# Side-chain replacements in a minibinder against a peptidase C39 domain

The starting design is an 85-residue minibinder that sits against its target, a peptidase C39 domain-containing protein, using an N-terminal loop and three helices.

Target sequence: MDYLSRLSFGFNKKLPVILQTEVAECGLACLTSILSYYGFHTDLRTLRQKYTLSLKGANLADIMRFGNEMNLTPRALRLELDELSNLQLPCILHWNLNHFVVLCSISKDSIVIMDPAVGMRKIKMDEVSQKFTGIALELFPNTHFEEKKKQRKSKYYLY

Starting binder sequence: MRKVRAFIDTEPEIAAVDAGDARIVRAVAEGFGITPFEAFQDLKDDAYDGVPYEDWAVQQRDRLRAAGRTSPRAGRAAELLERLL

A model of the two together, with the target as the first chain:
């Protein structure tokens, strides 16, 4: 029995939906969503200011580099469809050759993704075979990863 | 086999993912009647074996030209690749 794994409890981690405002933002939006999932609460605008995007946006190498700088260890993976269940979630999928989405959950016949272009979607495996390129990027915190809470202001002082 | 769970140690595969032109990969898939996933797997296999993306793309054009003798869709895909290359 793995006693130490039972001491690993989480807050109810939630993967936020991060919508892109332009096509070039999909990779950065995925990164933003995963950072927030692990407790570094930030937004796409903040990361846009930190990372200058080319016209094509962040590519796989860029996302790996940015994740590493934010203390998320990147692990790029090549896999077949029947290996999706082996992925550590949430993770980034290379999608439709020029897009990135976040894999949120997987079942026998479908997956749930956060797609920066449209939001949360449930995708049947037939469509997955048409869109998923076989490249996934796991991003998980290293020992230097620090949480950043959302700031919450009192609306007024009551005397 | 190519079911390796990590390829971060294989810089050519990462470079191929980032260098791949979606228009070219889709044209290859269309021309051979396969999914874009399958066409991209072929690209990644060649990248792992040290074949640069550009050489892979030329190979697919030539394969599609040959298939075009009996497949009009393969022939059209070869013509598209010729313009994109």
């Amino acid at each position: 029995m793995d006693y130490l794994s039972r001491l690993s409890f989480g807050f109810n981690k939630k993967l936020p939906v991060i919508l892109q405002t332009e096509v070039a933002e999909c990779g950065l939006a995925c990164l933003t969503s995963i950072l927030s999932y692990y407790g570094f609460h930030t937004d796409l605008r903040t990361l846009r200011q930190k990372y200058t995007l080319s016209l094509k946006g962040a590519n796989l190498a860029d996302i790996m580099r940015f994740g590493n700088e934010m203390n998320l260890t990147p692990r790029a993976l090549r896999l077949e469809l029947d290996e999706l269940s082996n992925l550590q979630l949430p993770c980034i999928l290379h999608w439709n050759l020029n897009h990135f989405v976040v894999l949120c959950s997987i079942s026998k016949d479908s997956i749930v993704i956060m797609d920066p272009a449209v939001g949360m979607r449930k995708i049947k495996m037939d469509e997955v075979s048409q869109k998923f390129t076989g490249i996934a990027l796991e991003l998980f915190p290293n020992t230097h990863f620090e949480e950043k809470k959302k700031q919450r202001k009192s609306k007024y002082y009551l005397y | 086999m190519r079911k390796v769970r990590a390829f971060i140690d294989t810089e050519p595969e990462i470079a191929a993912v980032d260098a791949g032109d979606a228009r070219i990969v889709r044209a290859v898939a269309e021309g051979f009647g396969i999914t874009p996933f399958e066409a991209f797997q072929d690209l990644k296999d060649d990248a792992y074996d040290g074949v640069p993306y550009e050489d892979w793309a030329v190979q697919q054009r030539d394969r599609l030209r040959a298939a075009g003798r009996t497949s009009p869709r393969a022939g059209r895909a070869a013509e598209l690749l010729e313009r994109l290359l």

The binder's loop runs along target strand residues A76 to R78. Helix 1 lies against target L60, M64, H94 and I135, helix 2 covers target L97, and helix 3 faces target R78 and the loop around T133. All structures and outcomes here come from computational prediction and assessment of the interface, not from measurement.

## Round 1: R5K/D18Y

The binder with R5K/D18Y is predicted to be a far weaker hit than the starting design. Originally, loop residue R5 touches target N86, while D18 in helix 1 hydrogen-bonds to the backbone of target L60 and A61. The variant cannot be placed reliably on the target. A bulky tyrosine may fit poorly near that backbone, but neither replacement is tested alone. Both are discarded.

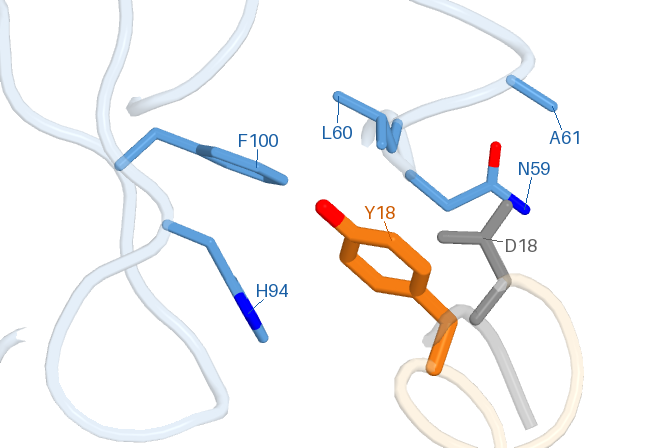
D18Y near target N59, L60, A61 and H94, with the old side chain in gray, the new one in orange and target residues in blue. Only one of the repeated predictions is pictured each time, with dashes for its possible hydrogen bonds; a bond that most other predictions lack is treated as absent in the text.

## Round 2: K44I

Swap in K44I and the design ends up a far stronger binder in the prediction. In helix 3, K44 hydrogen-bonds to the backbone of target T133 but puts a positive charge beside target R78. Isoleucine keeps the packing against target R78 and I135, and binder Q41 takes up a bond to the T133 backbone. Relief of charge repulsion probably outweighs the losses, which include the salt bridge from binder E13 to target R78. K44I is carried forward.

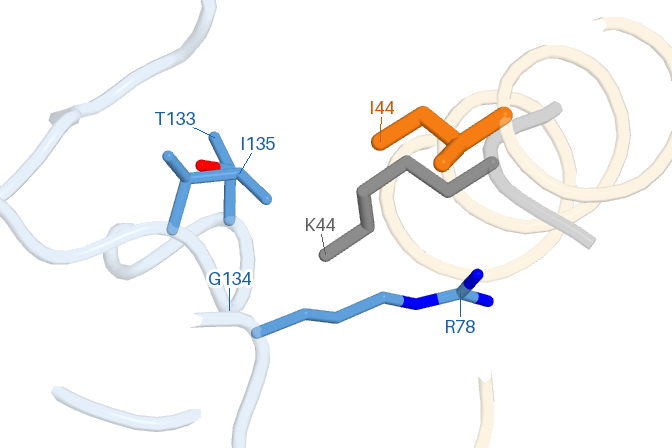
K44I with target R78, T133, G134 and I135.

## Round 3: D18N

Next to the best design so far, the D18N variant is predicted to bind the target worse. Asparagine keeps the hydrogen bond to the backbone of target L60, but loses the bond to A61 and the packing against L60. Its amide, which trades an acceptor oxygen for a donor group, may be a poor match for backbone NH groups at the start of this target helix. D18 stays.

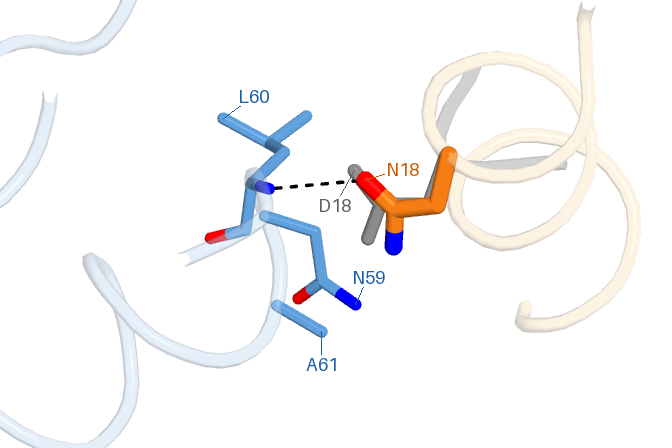
D18N with target N59, L60 and A61.

## Round 4: F40Y

Should F40Y be made, recognition of the target is expected to deteriorate. Either ring at this helix 3 position rests against target H94, L97 and T133, so the contacts do not explain the decline. One possibility is the cost of burying a hydroxyl without a partner. F40 is retained.

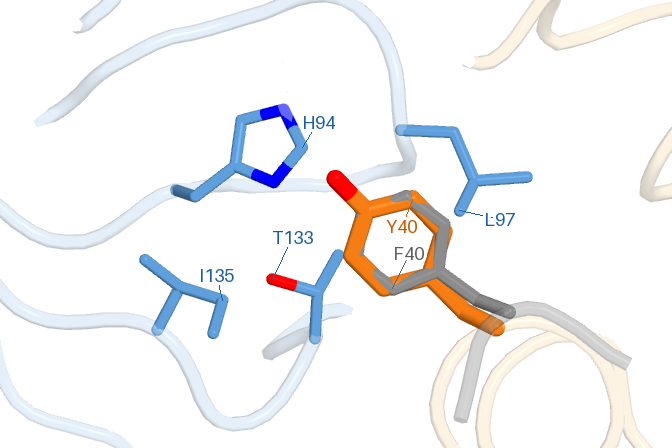
F40Y with target H94, L97, T133 and I135.

## Round 5: D9L

If D9L is made, predicted binding is far better. D9, in the binder's loop, has no lasting contact with the target. Leucine lies against target A76, L77, R78 and I135, and its backbone hydrogen-bonds to that of A76, a role previously held by binder I8. Binder F7 gains a backbone pairing with target R78, and the binder's A6 backbone bonds to target E83. A nonpolar anchor appears to settle the loop along the target strand. D9L is carried forward with K44I.

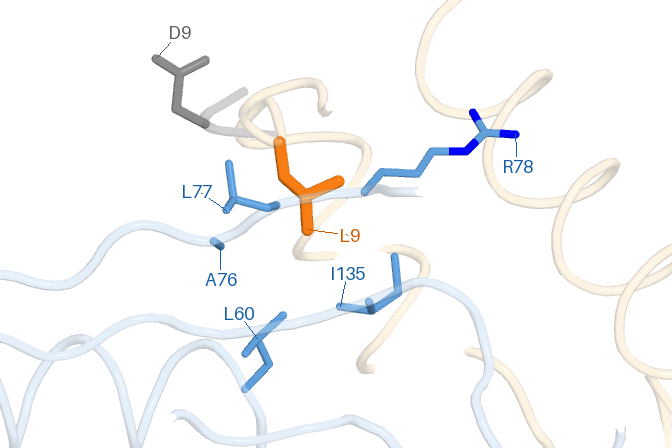
D9L with target L60, A76, L77, R78 and I135.

## Round 6: F7D/Q41D

The binder with F7D/Q41D is modelled as a hit comparable to the best design so far. Loop position 7 keeps its backbone pairing with target R78, which seems not to require the ring. In helix 3, D41 forms a salt bridge with target R78 but lacks glutamine's bond to the target T133 backbone, possibly an even trade. Neither replacement is kept.

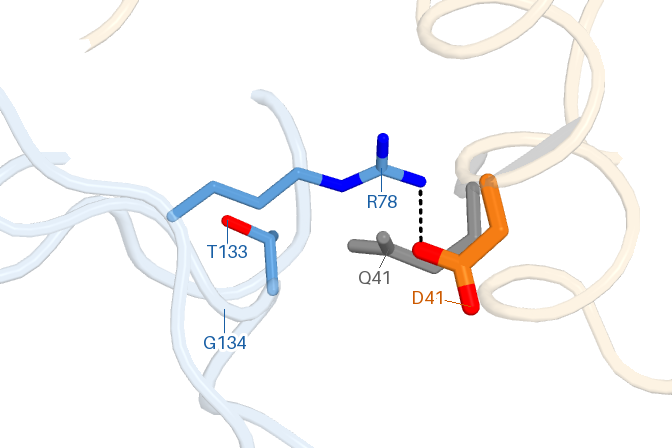
Q41D with target R78, T133 and G134.

## Round 7: E13H

Swapping in E13H gives a weaker predicted binder. E13 in helix 1 now only grazes target R78, and histidine makes no persistent contact. Losing a negative charge near the arginine may matter, as may a lost bond from the binder's R5 backbone to target E83. Packing is gained elsewhere, however, so the cause is uncertain. E13 stays.

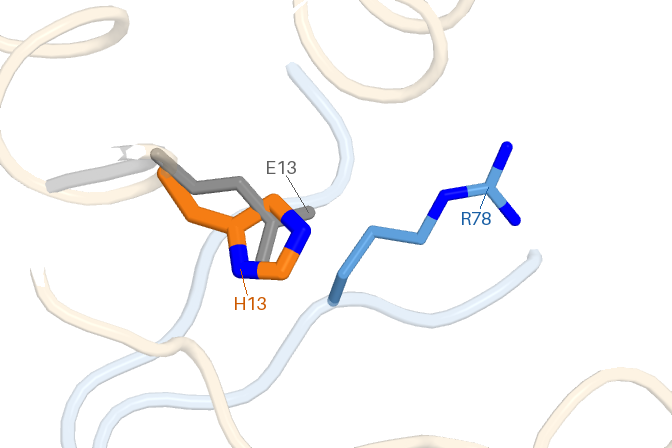
E13H with target R78.

## Round 8: D18N/Q41S

Compared with the best design so far, the D18N/Q41S variant is computed to bind worse. N18 again loses the bond to target A61 and the packing on L60. S41 bonds to target R78 through its own backbone and lacks the bond to target T133. D18N alone is unfavorable in round 3 and may account for the result, leaving the share of Q41S unknown. Both are dropped.

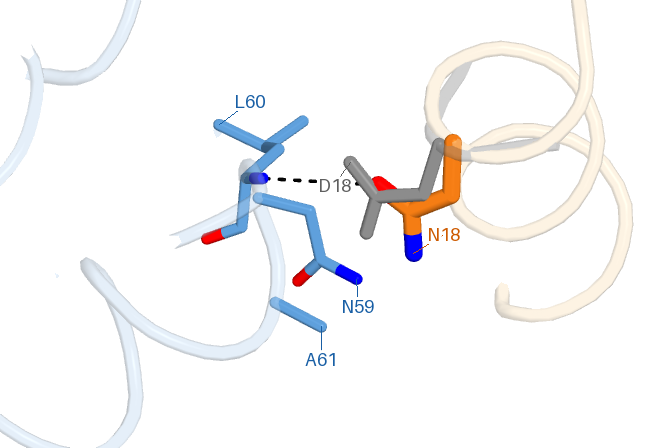
D18N beside target N59, L60 and A61.

## Round 9: D18G

Should D18G be made, recognition is predicted to continue essentially unaltered. Glycine gives up both bonds to the target backbone and only brushes target N59, while binder I14 gains packing on target A76. Those bonds therefore seem dispensable, and the site may tolerate an absent side chain better than a mismatched one. D18 is retained.

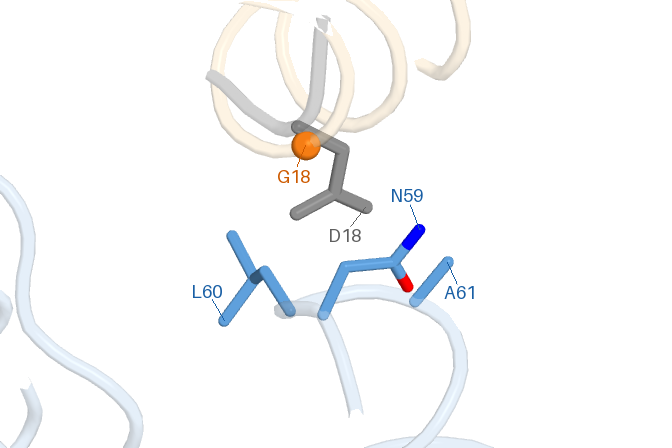
D18G with target N59, L60 and A61.

## Round 10: F37N/L81V

With F37N/L81V, binding to the target is expected to be better. F37 in helix 3 leans on target T133, whereas asparagine hydrogen-bonds to the backbone of target S129 and F132, where a helix gives way to a loop. Binder position 81, in helix 5, has no stable target contact with either residue. The new bonds are a plausible cause, but no variant separates the two replacements. Both are carried forward.

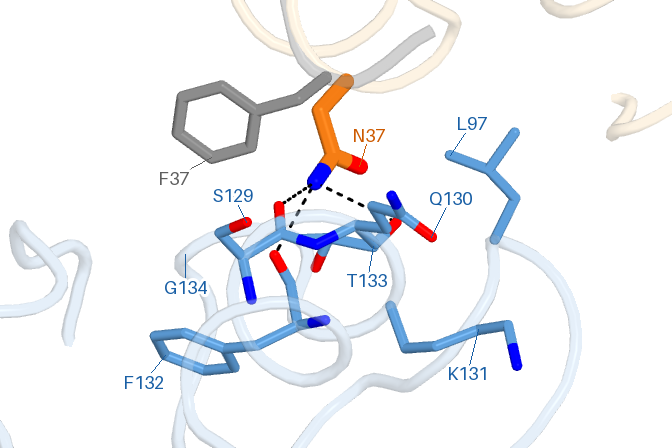
F37N with target L97, S129, F132 and T133.

## Round 11: D45L

The binder with D45L is a predicted hit on a par with the best design so far. Leucine removes a salt bridge from helix 3 to target R78 and finds no steady partner. Binder Q41 and I44 also lose contacts with that arginine, but binder E13 forms a salt bridge to it and F7 packs against it, which may compensate. D45 stays.

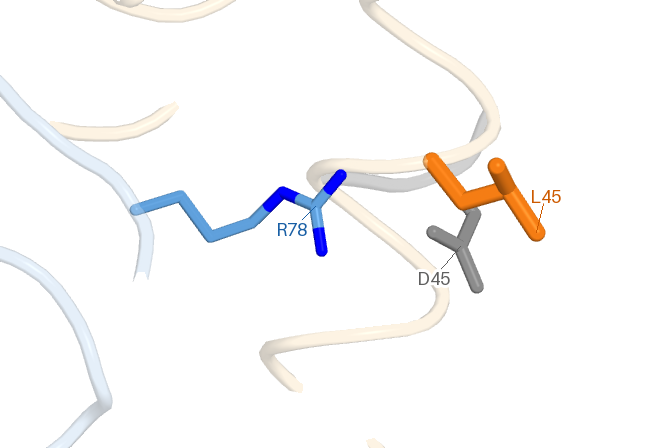
D45L with target R78.

## Round 12: L9Y/F40Q

Swap in L9Y/F40Q and the modelled binder ends up far weaker. Y9 keeps the same target partners as leucine. Q40 keeps target L97 but loses H94, T133 and I135, and binder V17 loses its packing on target L60 and H94. This suggests a disrupted nonpolar cluster, although the larger tyrosine could also contribute. Neither replacement is kept.

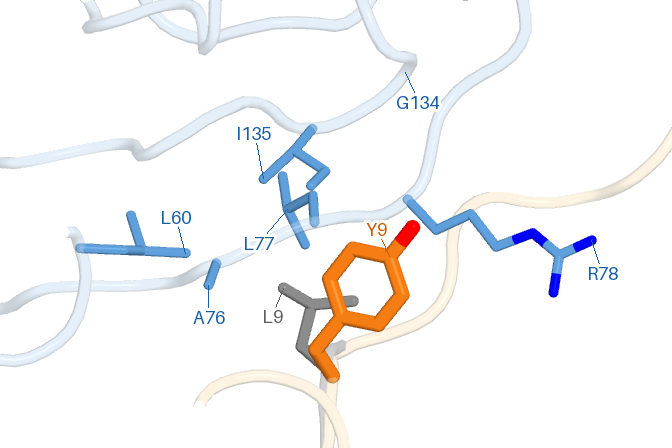
L9Y with target L60, A76, L77, R78 and I135.

## Round 13: A6R/I44F

Next to the best design so far, the A6R/I44F variant is predicted to bind far worse. R6 exchanges the loop's backbone bond to target E83 for a bond to the backbone of target N86, and brings positive charge close to target R75. F44 keeps contact with target R78 and adds I135. Repulsion at position 6, crowding at position 44, or both could be responsible. The pair is discarded.

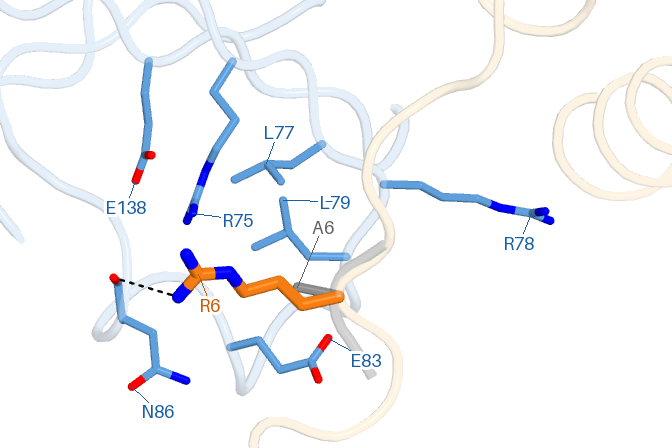
A6R with target R75, E83 and N86.

## Round 14: V4N/Q41W

Should V4N/Q41W be made, computed recognition remains about the same. Loop position 4 only skims the target with either residue. W41 spreads across target R78, L79, E80 and G134 and keeps a bond to the T133 backbone, but loses the hydrogen bond to R78. The wider packing may only offset that loss. Neither replacement is adopted.

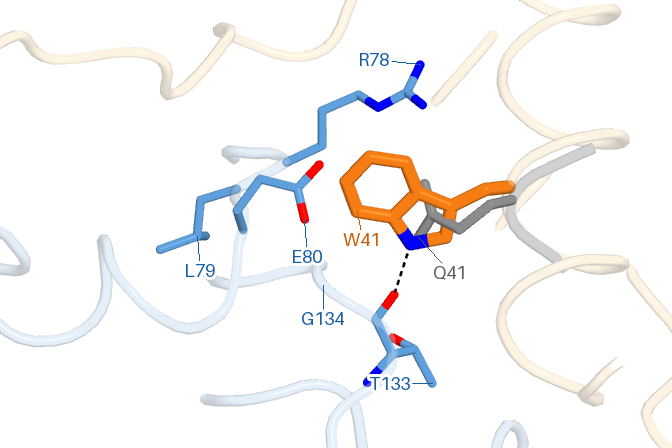
Q41W with target R78, L79, E80, T133 and G134.

## Round 15: I8L/Q41R

If I8L/Q41R is made, binding is expected to be comparable. In the loop, L8 keeps contact with target R75 and adds L77. R41 trades the hydrogen bonds to target R78 and T133 for a salt bridge with target E80, suggesting that this position can use alternative partners. I8 and Q41 stay.

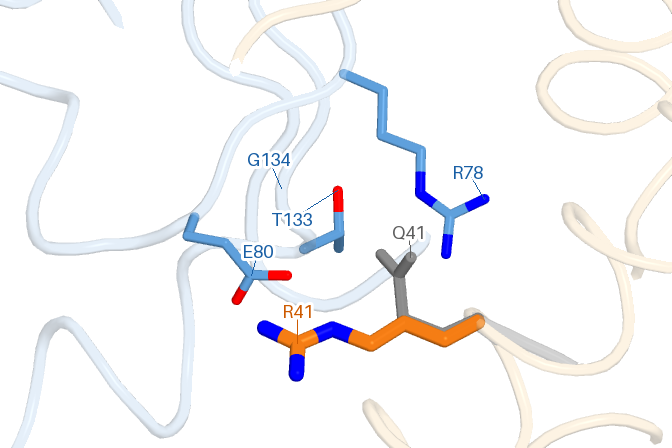
Q41R with target R78, E80, T133 and G134.

## Round 16: N37M

The binder with N37M is predicted to be about as strong a hit as the best design so far. Methionine replaces the bonds to the backbone of target S129 and F132 with packing on target L97 and T133. A flexible nonpolar chain can apparently stand in for those polar contacts. N37 is retained.

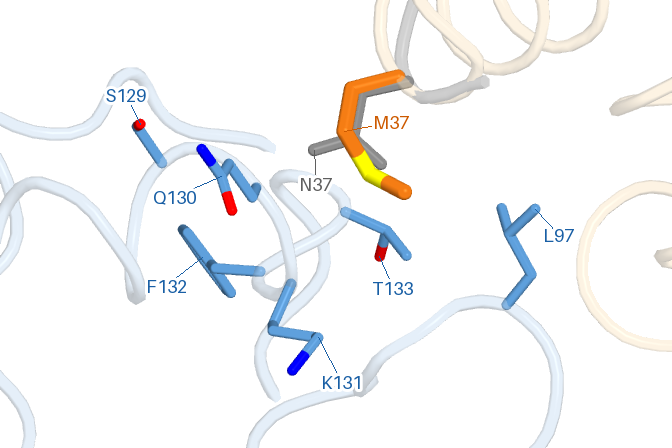
N37M with target L97, S129, F132 and T133.

## D9L/F37N/K44I/L81V

The best design overall carries D9L/F37N/K44I/L81V. It is predicted to bind far better than the start, and its interface is modelled with confidence.

Final binder sequence: MRKVRAFILTEPEIAAVDAGDARIVRAVAEGFGITPNEAFQDLIDDAYDGVPYEDWAVQQRDRLRAAGRTSPRAGRAAELVERLL

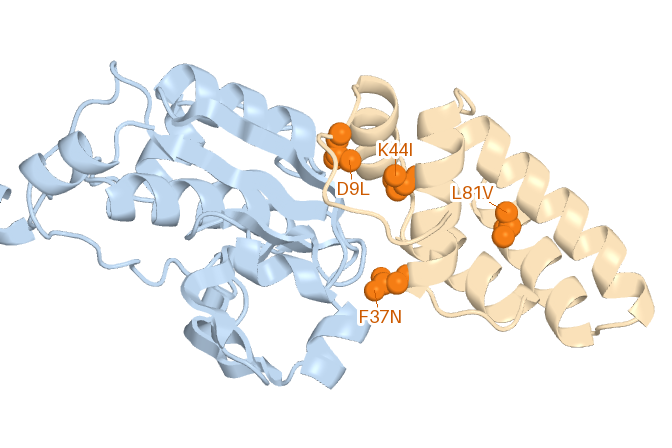
The whole final complex, with the target in pale blue, the binder in pale orange and side chains that differ from the start as orange spheres.

## What this target wants from a binder

The predictions favor a nonpolar center bordered by backbone hydrogen bonds. The clearest gains come from leucine at binder position 9, on the target strand from A76 to R78, and isoleucine at position 44, beside target R78. Phenylalanine is preferred at binder position 40, where it joins binder V17 against target H94 and I135.

The edges appear more permissive. Binder position 37 does about equally well with asparagine or methionine, and position 18 with aspartate or glycine. Position 45 can lose its salt bridge, and position 41 accepts aspartate, tryptophan or arginine, at least in the pairs tried.

The predictions argue against lysine at binder position 44, asparagine at 18, histidine at 13 and tyrosine at 40. Paired replacements also suggest, less certainly, avoiding positive charge near target R75, bulky rings at binder positions 9, 18 and 44, and loss of the ring at position 40.